User: How can a nanobody grip a site where aromatic side chains lie among many charged ones? The target is an archaeal DUF4468 domain-containing protein.

Target: MKYAIVESKLKTNKTRSYLWNKINTPQKIVRIEEFKNAKIKKISENNFEVIAKDYHVLLTFIPKKGVNQVFIGVKNYPMTWFEIKGETNCTVVHSEYKRMDSGMSKENLKKEIEWVKNHFLEELEEIAK

Starting nanobody: QVQLQESGGGLVQPGGSLRLSCAASGFTSSISVERWYRQAPGEEREFVAFIFRKDDDANYADSVKGRFTISRDNGKNTLYLQMNSLKPEDTAVYFCVADPTPRNESWGQGTQVTVSS

Computed backbone of the complex, before any changes:
């Protein structure tokens, strides 16, 4: 399987601490990602399991730096993450590994990637509000 | 929440046709993209087709182009897959999928399509 990183970035005048406070719990991630009817199970201090009918996600929090999300059993986007870069005029980043060999044409894949990037930007704008 | 129910599967001879339907209910106004996937026994789920709701831009896997047509009925919240010139390799469980946003997808239960003489 072939993967590429698909990402969106947003420059903001918000601090690292402000941005971290917007993403620093599994409940906040569930809200941002809109995981419907999710059950959250704590595994350890920075590791959580999010389970719903259509999702099984392992969350790993890297304090003040970001959040990794592993989608169990998903081939098309097995891992996604948020990153905070900088201290006082930060850049927030949302990224995923996107499967490139799923049988879509290059033109159709470009359309889907643009849809994903636009959605990521919407999430980042909400975080930086 | 979106709930999806497929129908229209069955047994058909090579060269035959079937039309699959996927009825959507719940918060369907938020759906942006709708898809068909299929899964043969012991295999990964395979992309078949998708359509953007905004402009009905239809997109297909190379293996089904010219034989399958994805479409929607806006008034009935129903997604269709017209399958023509069916081959034994099209045998699979077919799933419809609705995506309000990326990675927030809902899956149906699937409908079996069997192409055999």
């Amino acid at each position: 399987m072939k993967y590429a990183i698909v990402e969106s970035k947003l420059k903001t005048n918000k601090t690292r601490s402000y941005l971290w406070n917007k993403i620093n719990t599994p409940q906040k991630i569930v809200r941002i990602e809109e995981f419907k009817n999710a059950k959250i199970k704590k595994i350890s201090e920075n590791n959580f399991e999010v389970i719903a009918k259509d999702y099984h996600v392992l969350l790993t929090f890297i304090p003040k730096k970001g959040v990794n999300q592993v989608f169990i059993g998903v081939k098309n986007y097995p891992m996604t993450w948020f990153e905070i870069k900088g201290e006082t005029n930060c850049t927030v980043v949302h990224s995923e590994y996107k499967r490139m060999d799923s049988g879509m044409s290059k033109e159709n894949l470009k359309k889907e990637i643009e849809w994903v990037k636009n959605h990521f930007l919407e999430e980042l704008e909400e975080i930086a509000k | 929440q979106v709930q999806l129910q497929e129908s229209g599967g069955g047994l058909v001879q090579p060269g035959g046709s079937l039309r699959l339907s996927c009825a959507a209910s719940g918060f369907t106004s938020s759906i942006s993209v709708e898809r068909w996937y299929r899964q043969a026994p012991g295999e990964e789920r395979e992309f078949v087709a998708f359509i953007f709701r905004k402009d009905d831009d239809a997109n297909y896997a190379d293996s089904v182009k010219g034989r399958f047509t994805i479409s929607r009925d806006n008034g009935k919240n129903t997604l269709y897959l017209q399958m023509n010139s069916l081959k034994p390799e099209d045998t699979a469980v077919y799933f419809c999928v609705a995506d309000p946003t990326p990675r927030n997808e809902s899956w149906g239960q699937g409908t079996q399509v069997t192409v055999s003489s």

Advisor: It has to cover the nonpolar surfaces while finding partners for the charges it buries. Here CDR3 lies against the target's helical Trp115 and His119 and reaches an aromatic cluster of Phe71, Tyr77 and Phe120, while CDR2 meets target Met104, Asn108 and Lys111. Numbering is sequential along each chain, with no antibody scheme. All structures and binding effects are computed from modelled interfaces, not measured.

User: The first trial puts Asp57→Gln and Glu105→Gly into the nanobody. What happens?

Advisor: Predicted affinity decreases, and the starting design remains the running best. In CDR2, Asp57 forms a salt bridge with target Lys111, and in CDR3, Glu105 hydrogen-bonds to target Tyr55 and Tyr77. The variant has no reliable pose, and either substitution could be responsible.

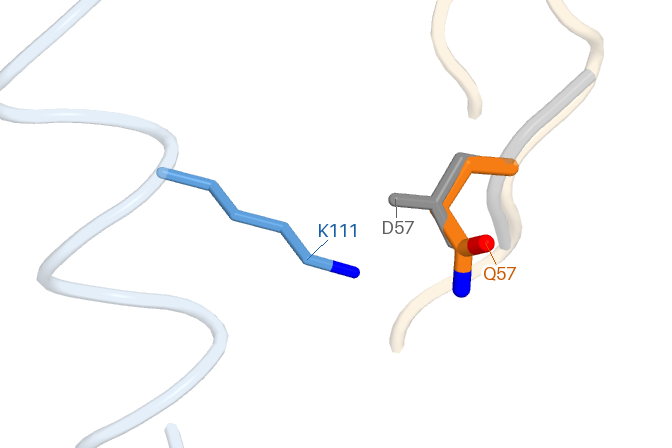
Asp57→Gln near target Lys111, overlaid on the earlier pose, with the old side chain gray, the new one orange and target residues blue. These views use one predicted model apiece and draw its polar contacts as dashes; the text goes by what most predictions agree on, which may be fewer bonds.

User: What about Asp99→Asn in CDR3?

Advisor: It brings a large predicted gain and becomes the running best. Both side chains rest against target Trp115, so the contacts alone don't explain it. The amide keeps the shape but drops the charge, which may make it cheaper to bury beside an aromatic ring.

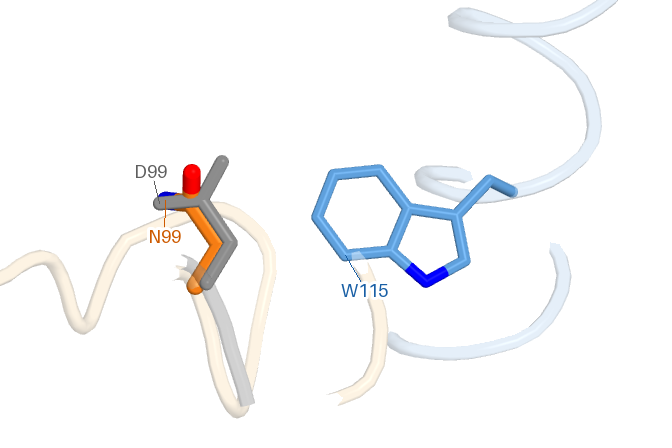
Asp99→Asn beside target Trp115.

User: And Phe50→Leu in CDR2?

Advisor: Predicted affinity falls, so Phe50 stays. Its ring spans target Met104 and Asn108, whereas leucine reaches only Met104, probably covering too little surface. Elsewhere, binder Asp62 gains a backbone hydrogen bond to target Gly103, and binder Arg103 loses its salt bridge to target Glu33.

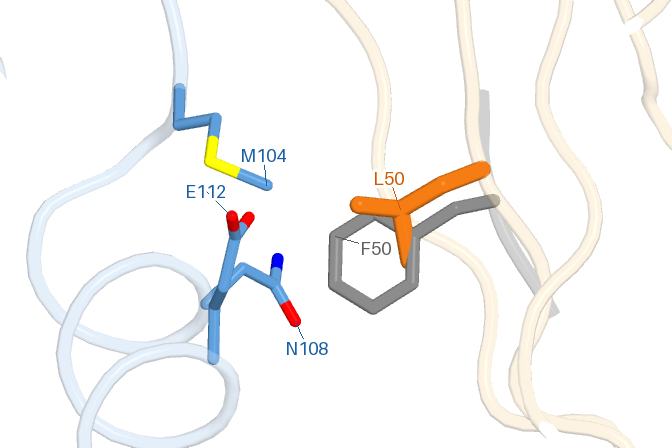
Phe50→Leu with target Met104, Asn108 and Glu112.

User: How do Arg53→Val and Arg103→Leu fare together?

Advisor: The pair is predicted to be advantageous and is carried forward. Binder position 53, in CDR2, makes no lasting contact either way. In CDR3, Leu103 gives up arginine's salt bridges to target Glu33 and Glu123 and hydrogen bonds to Thr80 and His94, but still nestles against Phe71, Tyr77, Thr80 and Phe120. Binder Ser106 also gains a hydrogen bond to target Asp54. A hydrocarbon side chain plausibly suits this aromatic pocket, though neither substitution can take sole credit.

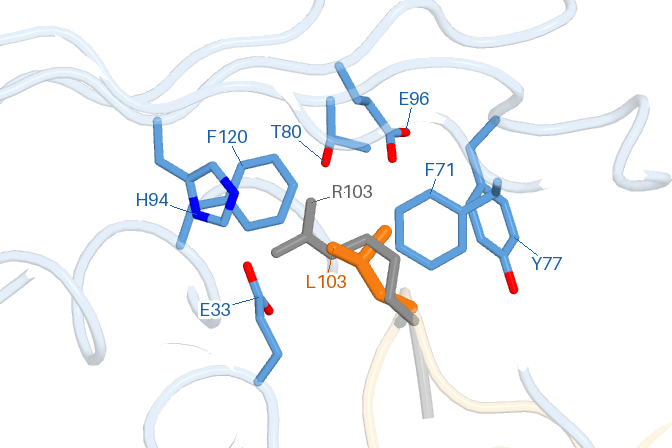
Arg103→Leu among target Phe71, Tyr77, Thr80 and Phe120.

User: What do Asp57→Glu and Leu103→Val do?

Advisor: They cause a large predicted loss, with no dependable pose. Glutamate keeps the charge facing target Lys111 but lengthens the side chain, while valine may be too short for the aromatic pocket. Their effects can't be separated.

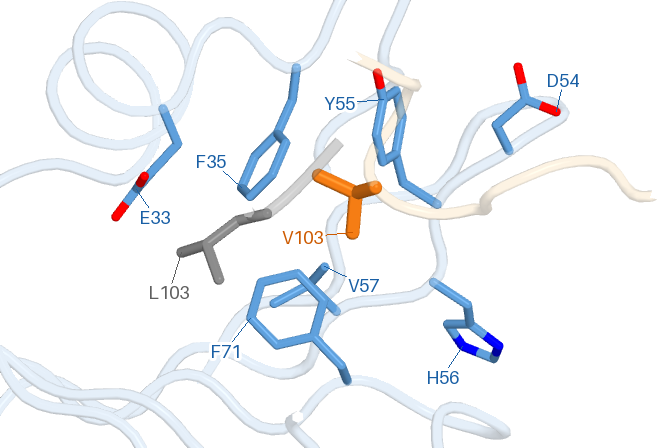
Leu103→Val overlaid on the earlier pose, with target Phe35, Tyr55 and Phe71.

User: What about Ser30→Arg in CDR1?

Advisor: Predicted affinity drops sharply. The serine has no persistent contact with the target, and the variant cannot be placed reliably, so the contacts leave this unexplained.

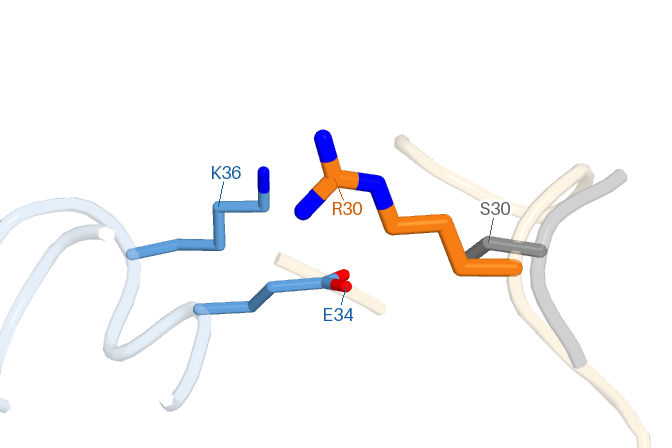
Ser30→Arg overlaid on the earlier pose, near target Glu34 and Lys36.

User: And Asn99→Gly with Leu103→Pro?

Advisor: The combination is predicted to be severely damaging, and no convincing pose emerges. Glycine removes the side chain lying on target Trp115, and proline constrains the backbone at the aromatic pocket. Either could upset CDR3.

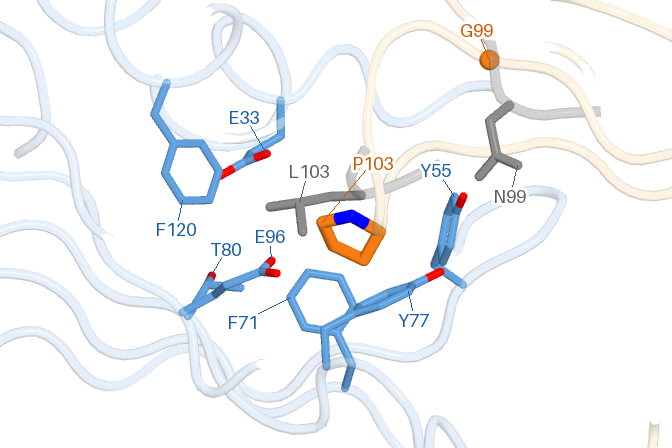
Asn99→Gly and Leu103→Pro, with target Phe71, Tyr77 and Phe120.

User: How about Leu103→Tyr with Ser106→Phe?

Advisor: These are predicted to be tolerated, scoring about level with the running best, which stays. Tyr103 keeps leucine's contacts, touches target Glu33 and hydrogen-bonds to target Glu96. Phe106 leans against target Asp54, where serine makes a hydrogen bond. Gains and losses may cancel, or both substitutions may be neutral.

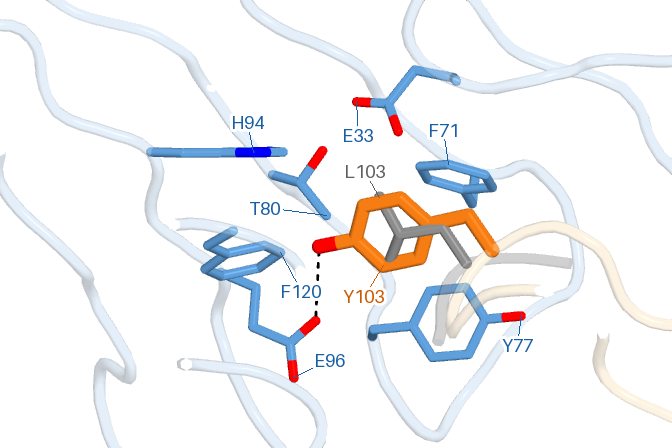
Leu103→Tyr with target Glu33, Phe71, Tyr77, Glu96 and Phe120.

User: What comes of Asn99→Ile and Pro102→Ile?

Advisor: Predicted affinity decreases steeply, and the pose becomes uncertain. Binder Asn99 lies on target Trp115, and binder Pro102 sits against target Trp115, Val116 and His119. Branched side chains may fit this helix face poorly, at one position or both.

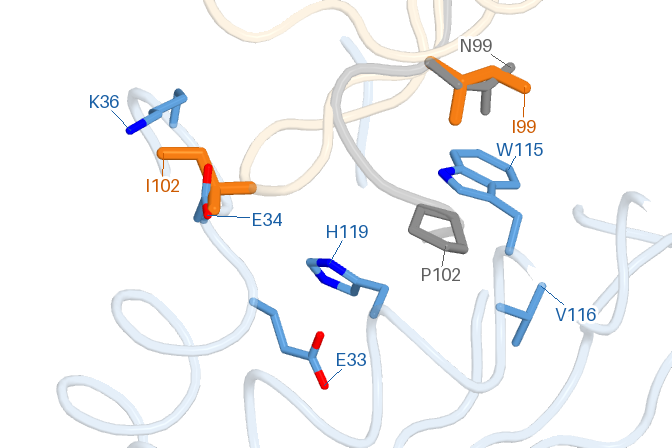
Asn99→Ile and Pro102→Ile overlaid on the earlier pose, near target Trp115, Val116 and His119.

User: And Phe52→Val with Pro102→Ile?

Advisor: This variant scores far below the running best, without a trustworthy pose. In CDR2, Phe52 covers target Lys111 and Trp115, a span valine probably cannot match. Pro102→Ile is shared with the previous trial, making it a suspect, though it isn't isolated.

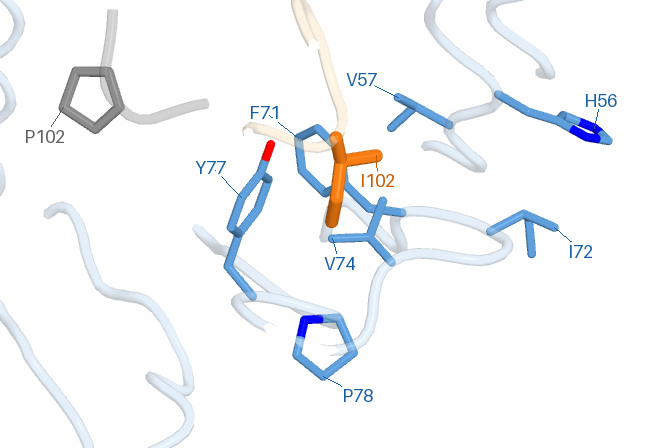
Pro102→Ile overlaid on the earlier pose, with target Val57, Phe71 and Tyr77.

User: What does Pro100→Leu do in CDR3?

Advisor: Predicted affinity rises, making this the running best. The proline has no regular partner, whereas leucine reaches target Lys36, probably lying along the hydrocarbon part of its side chain. The gain comes despite the loss of binder Ser106's hydrogen bond to target Asp54.

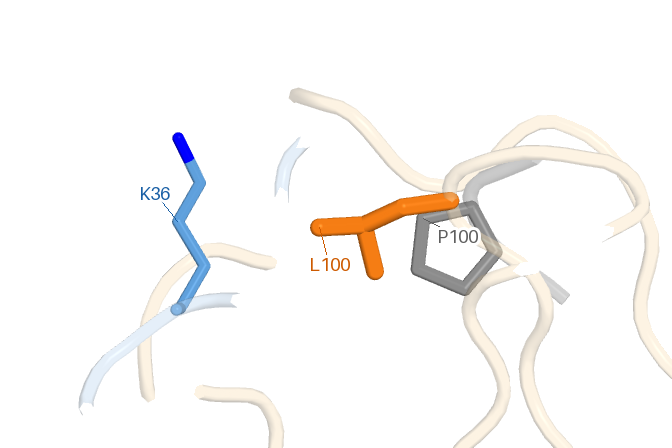
Pro100→Leu beside target Lys36.

User: What about Val53→Pro with Leu103→Arg?

Advisor: The result is a large predicted loss. Binder Arg103 forms a salt bridge with target Glu96 and a backbone hydrogen bond to Tyr55, and still touches Phe71 and Tyr77, but no longer Thr80 or Phe120. Binder Glu105 loses its hydrogen bond to target Tyr77, while binder Ser32 gains one to target Trp115. Poorer pocket filling may matter, but earlier designs accommodate arginine, and Pro53 could distort CDR2 without touching the target.

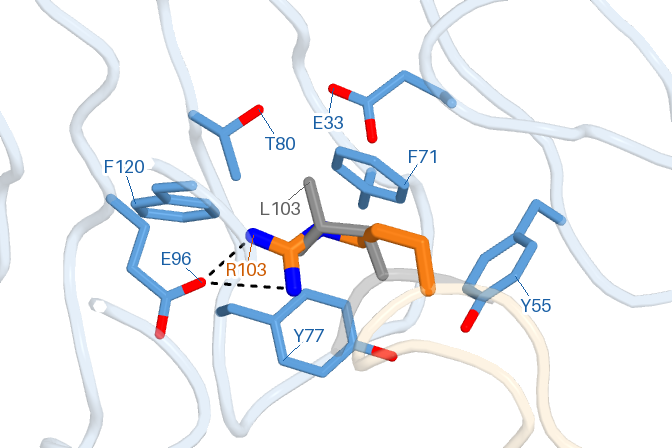
Leu103→Arg with target Tyr55, Phe71, Tyr77 and Glu96.

User: And Leu103→Phe alone?

Advisor: Predicted affinity falls steeply, and the modelled placement is unreliable. Size alone is a poor explanation, since tyrosine is tolerated here. Tyrosine's hydrogen bond to target Glu96 may compensate for an awkward ring, although that variant also differs at binder positions 100 and 106.

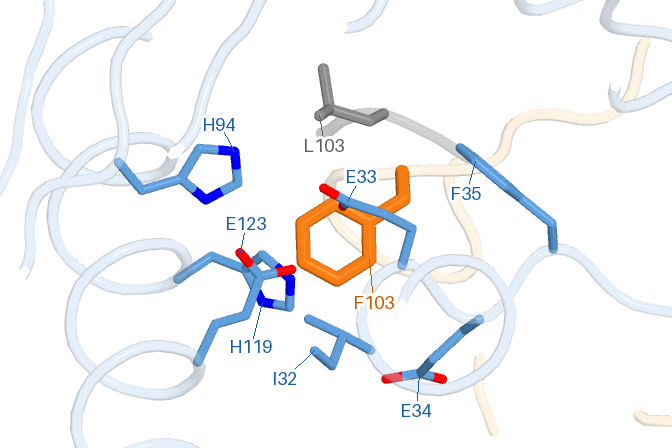
Leu103→Phe overlaid on the earlier pose, with target Glu33, His94 and His119.

User: How does Pro102→Phe fare?

Advisor: It is predicted to be highly damaging, with no settled pose. Proline's compact ring fits against target Trp115, Val116 and His119 and stiffens CDR3. Phenylalanine may be too bulky, or leave the loop too loose.

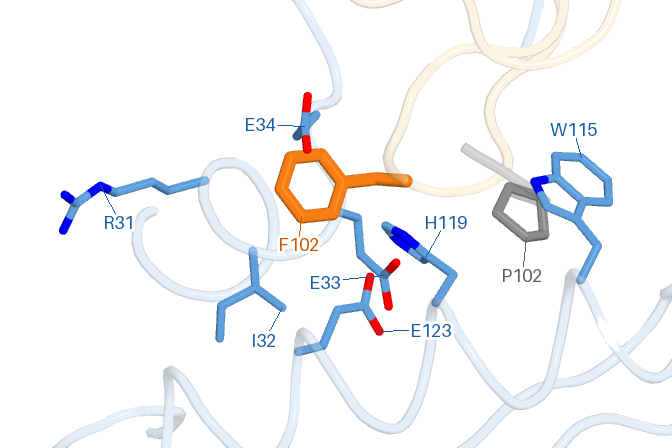
Pro102→Phe overlaid on the earlier pose, near target Trp115, His119 and Glu123.

User: And Pro102→Met?

Advisor: It too scores far below the running best and lacks a credible pose. Even a flexible nonpolar chain cannot stand in, suggesting that proline's shape or backbone constraint matters more than hydrophobicity.

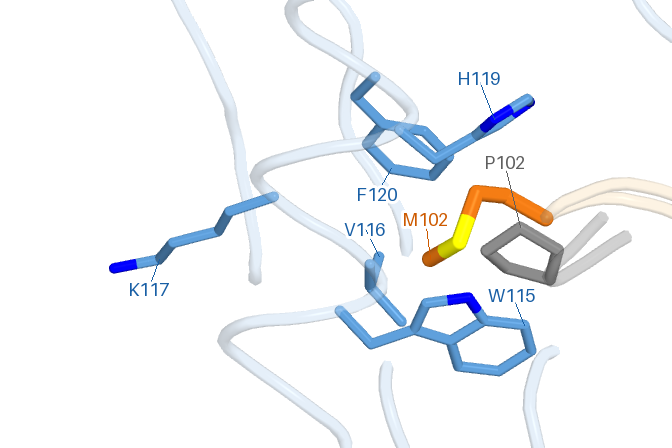
Pro102→Met overlaid on the earlier pose, near target Trp115, Val116 and His119.

User: What about Asp57→Asn with Leu103→Gly?

Advisor: Predicted affinity decreases greatly, and the pose is again uncertain. Asparagine cannot form the salt bridge with target Lys111, and glycine leaves no side chain for the aromatic pocket. Either loss might be enough.

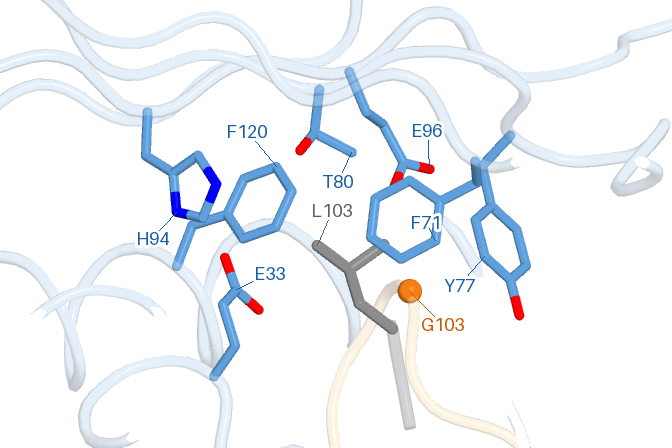
Asp57→Asn and Leu103→Gly's position 103 change, shown with target Phe71, Tyr77, Thr80 and Phe120.

User: Which design comes out best overall?

Advisor: The one carrying Arg53→Val, Asp99→Asn, Pro100→Leu and Arg103→Leu. Its predicted affinity is far above that of the starting design, and its interface is modelled with confidence.

Final nanobody: QVQLQESGGGLVQPGGSLRLSCAASGFTSSISVERWYRQAPGEEREFVAFIFVKDDDANYADSVKGRFTISRDNGKNTLYLQMNSLKPEDTAVYFCVANLTPLNESWGQGTQVTVSS

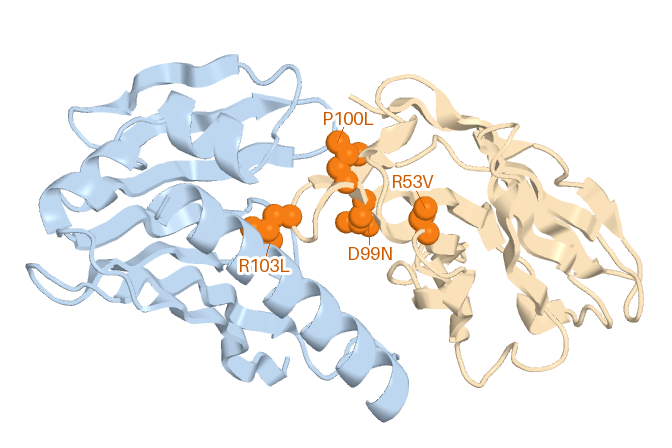
The whole final complex, with the target pale blue, the binder pale orange and the side chains that differ from the start as orange spheres.

User: So what does this target want from a binder?

Advisor: The predictions favor a closely fitted, largely uncharged stretch of CDR3. That means a small neutral amide at binder position 99 against target Trp115, leucine at 100 against Lys36, and proline at 102 against Trp115, Val116 and His119. At binder position 103 they favor leucine in the pocket of target Phe71, Tyr77, Thr80 and Phe120, with tyrosine a possible alternative.

In CDR2, they favor phenylalanine at 50 over target Met104 and Asn108. Binder Phe52 and Asp57, both meeting target Lys111, also look worth keeping, as does binder Glu105 at target Tyr77, though these are only changed in pairs. The salt bridges from binder Arg35 to target Glu112, and from binder Glu44 to target Lys75 and Arg99, persist but are untested.

The predictions argue against a negative charge at binder position 99, replacing Pro102, shrinking Phe50, phenylalanine at 103 and arginine at 30. Less certainly, they also disfavor small residues at 103.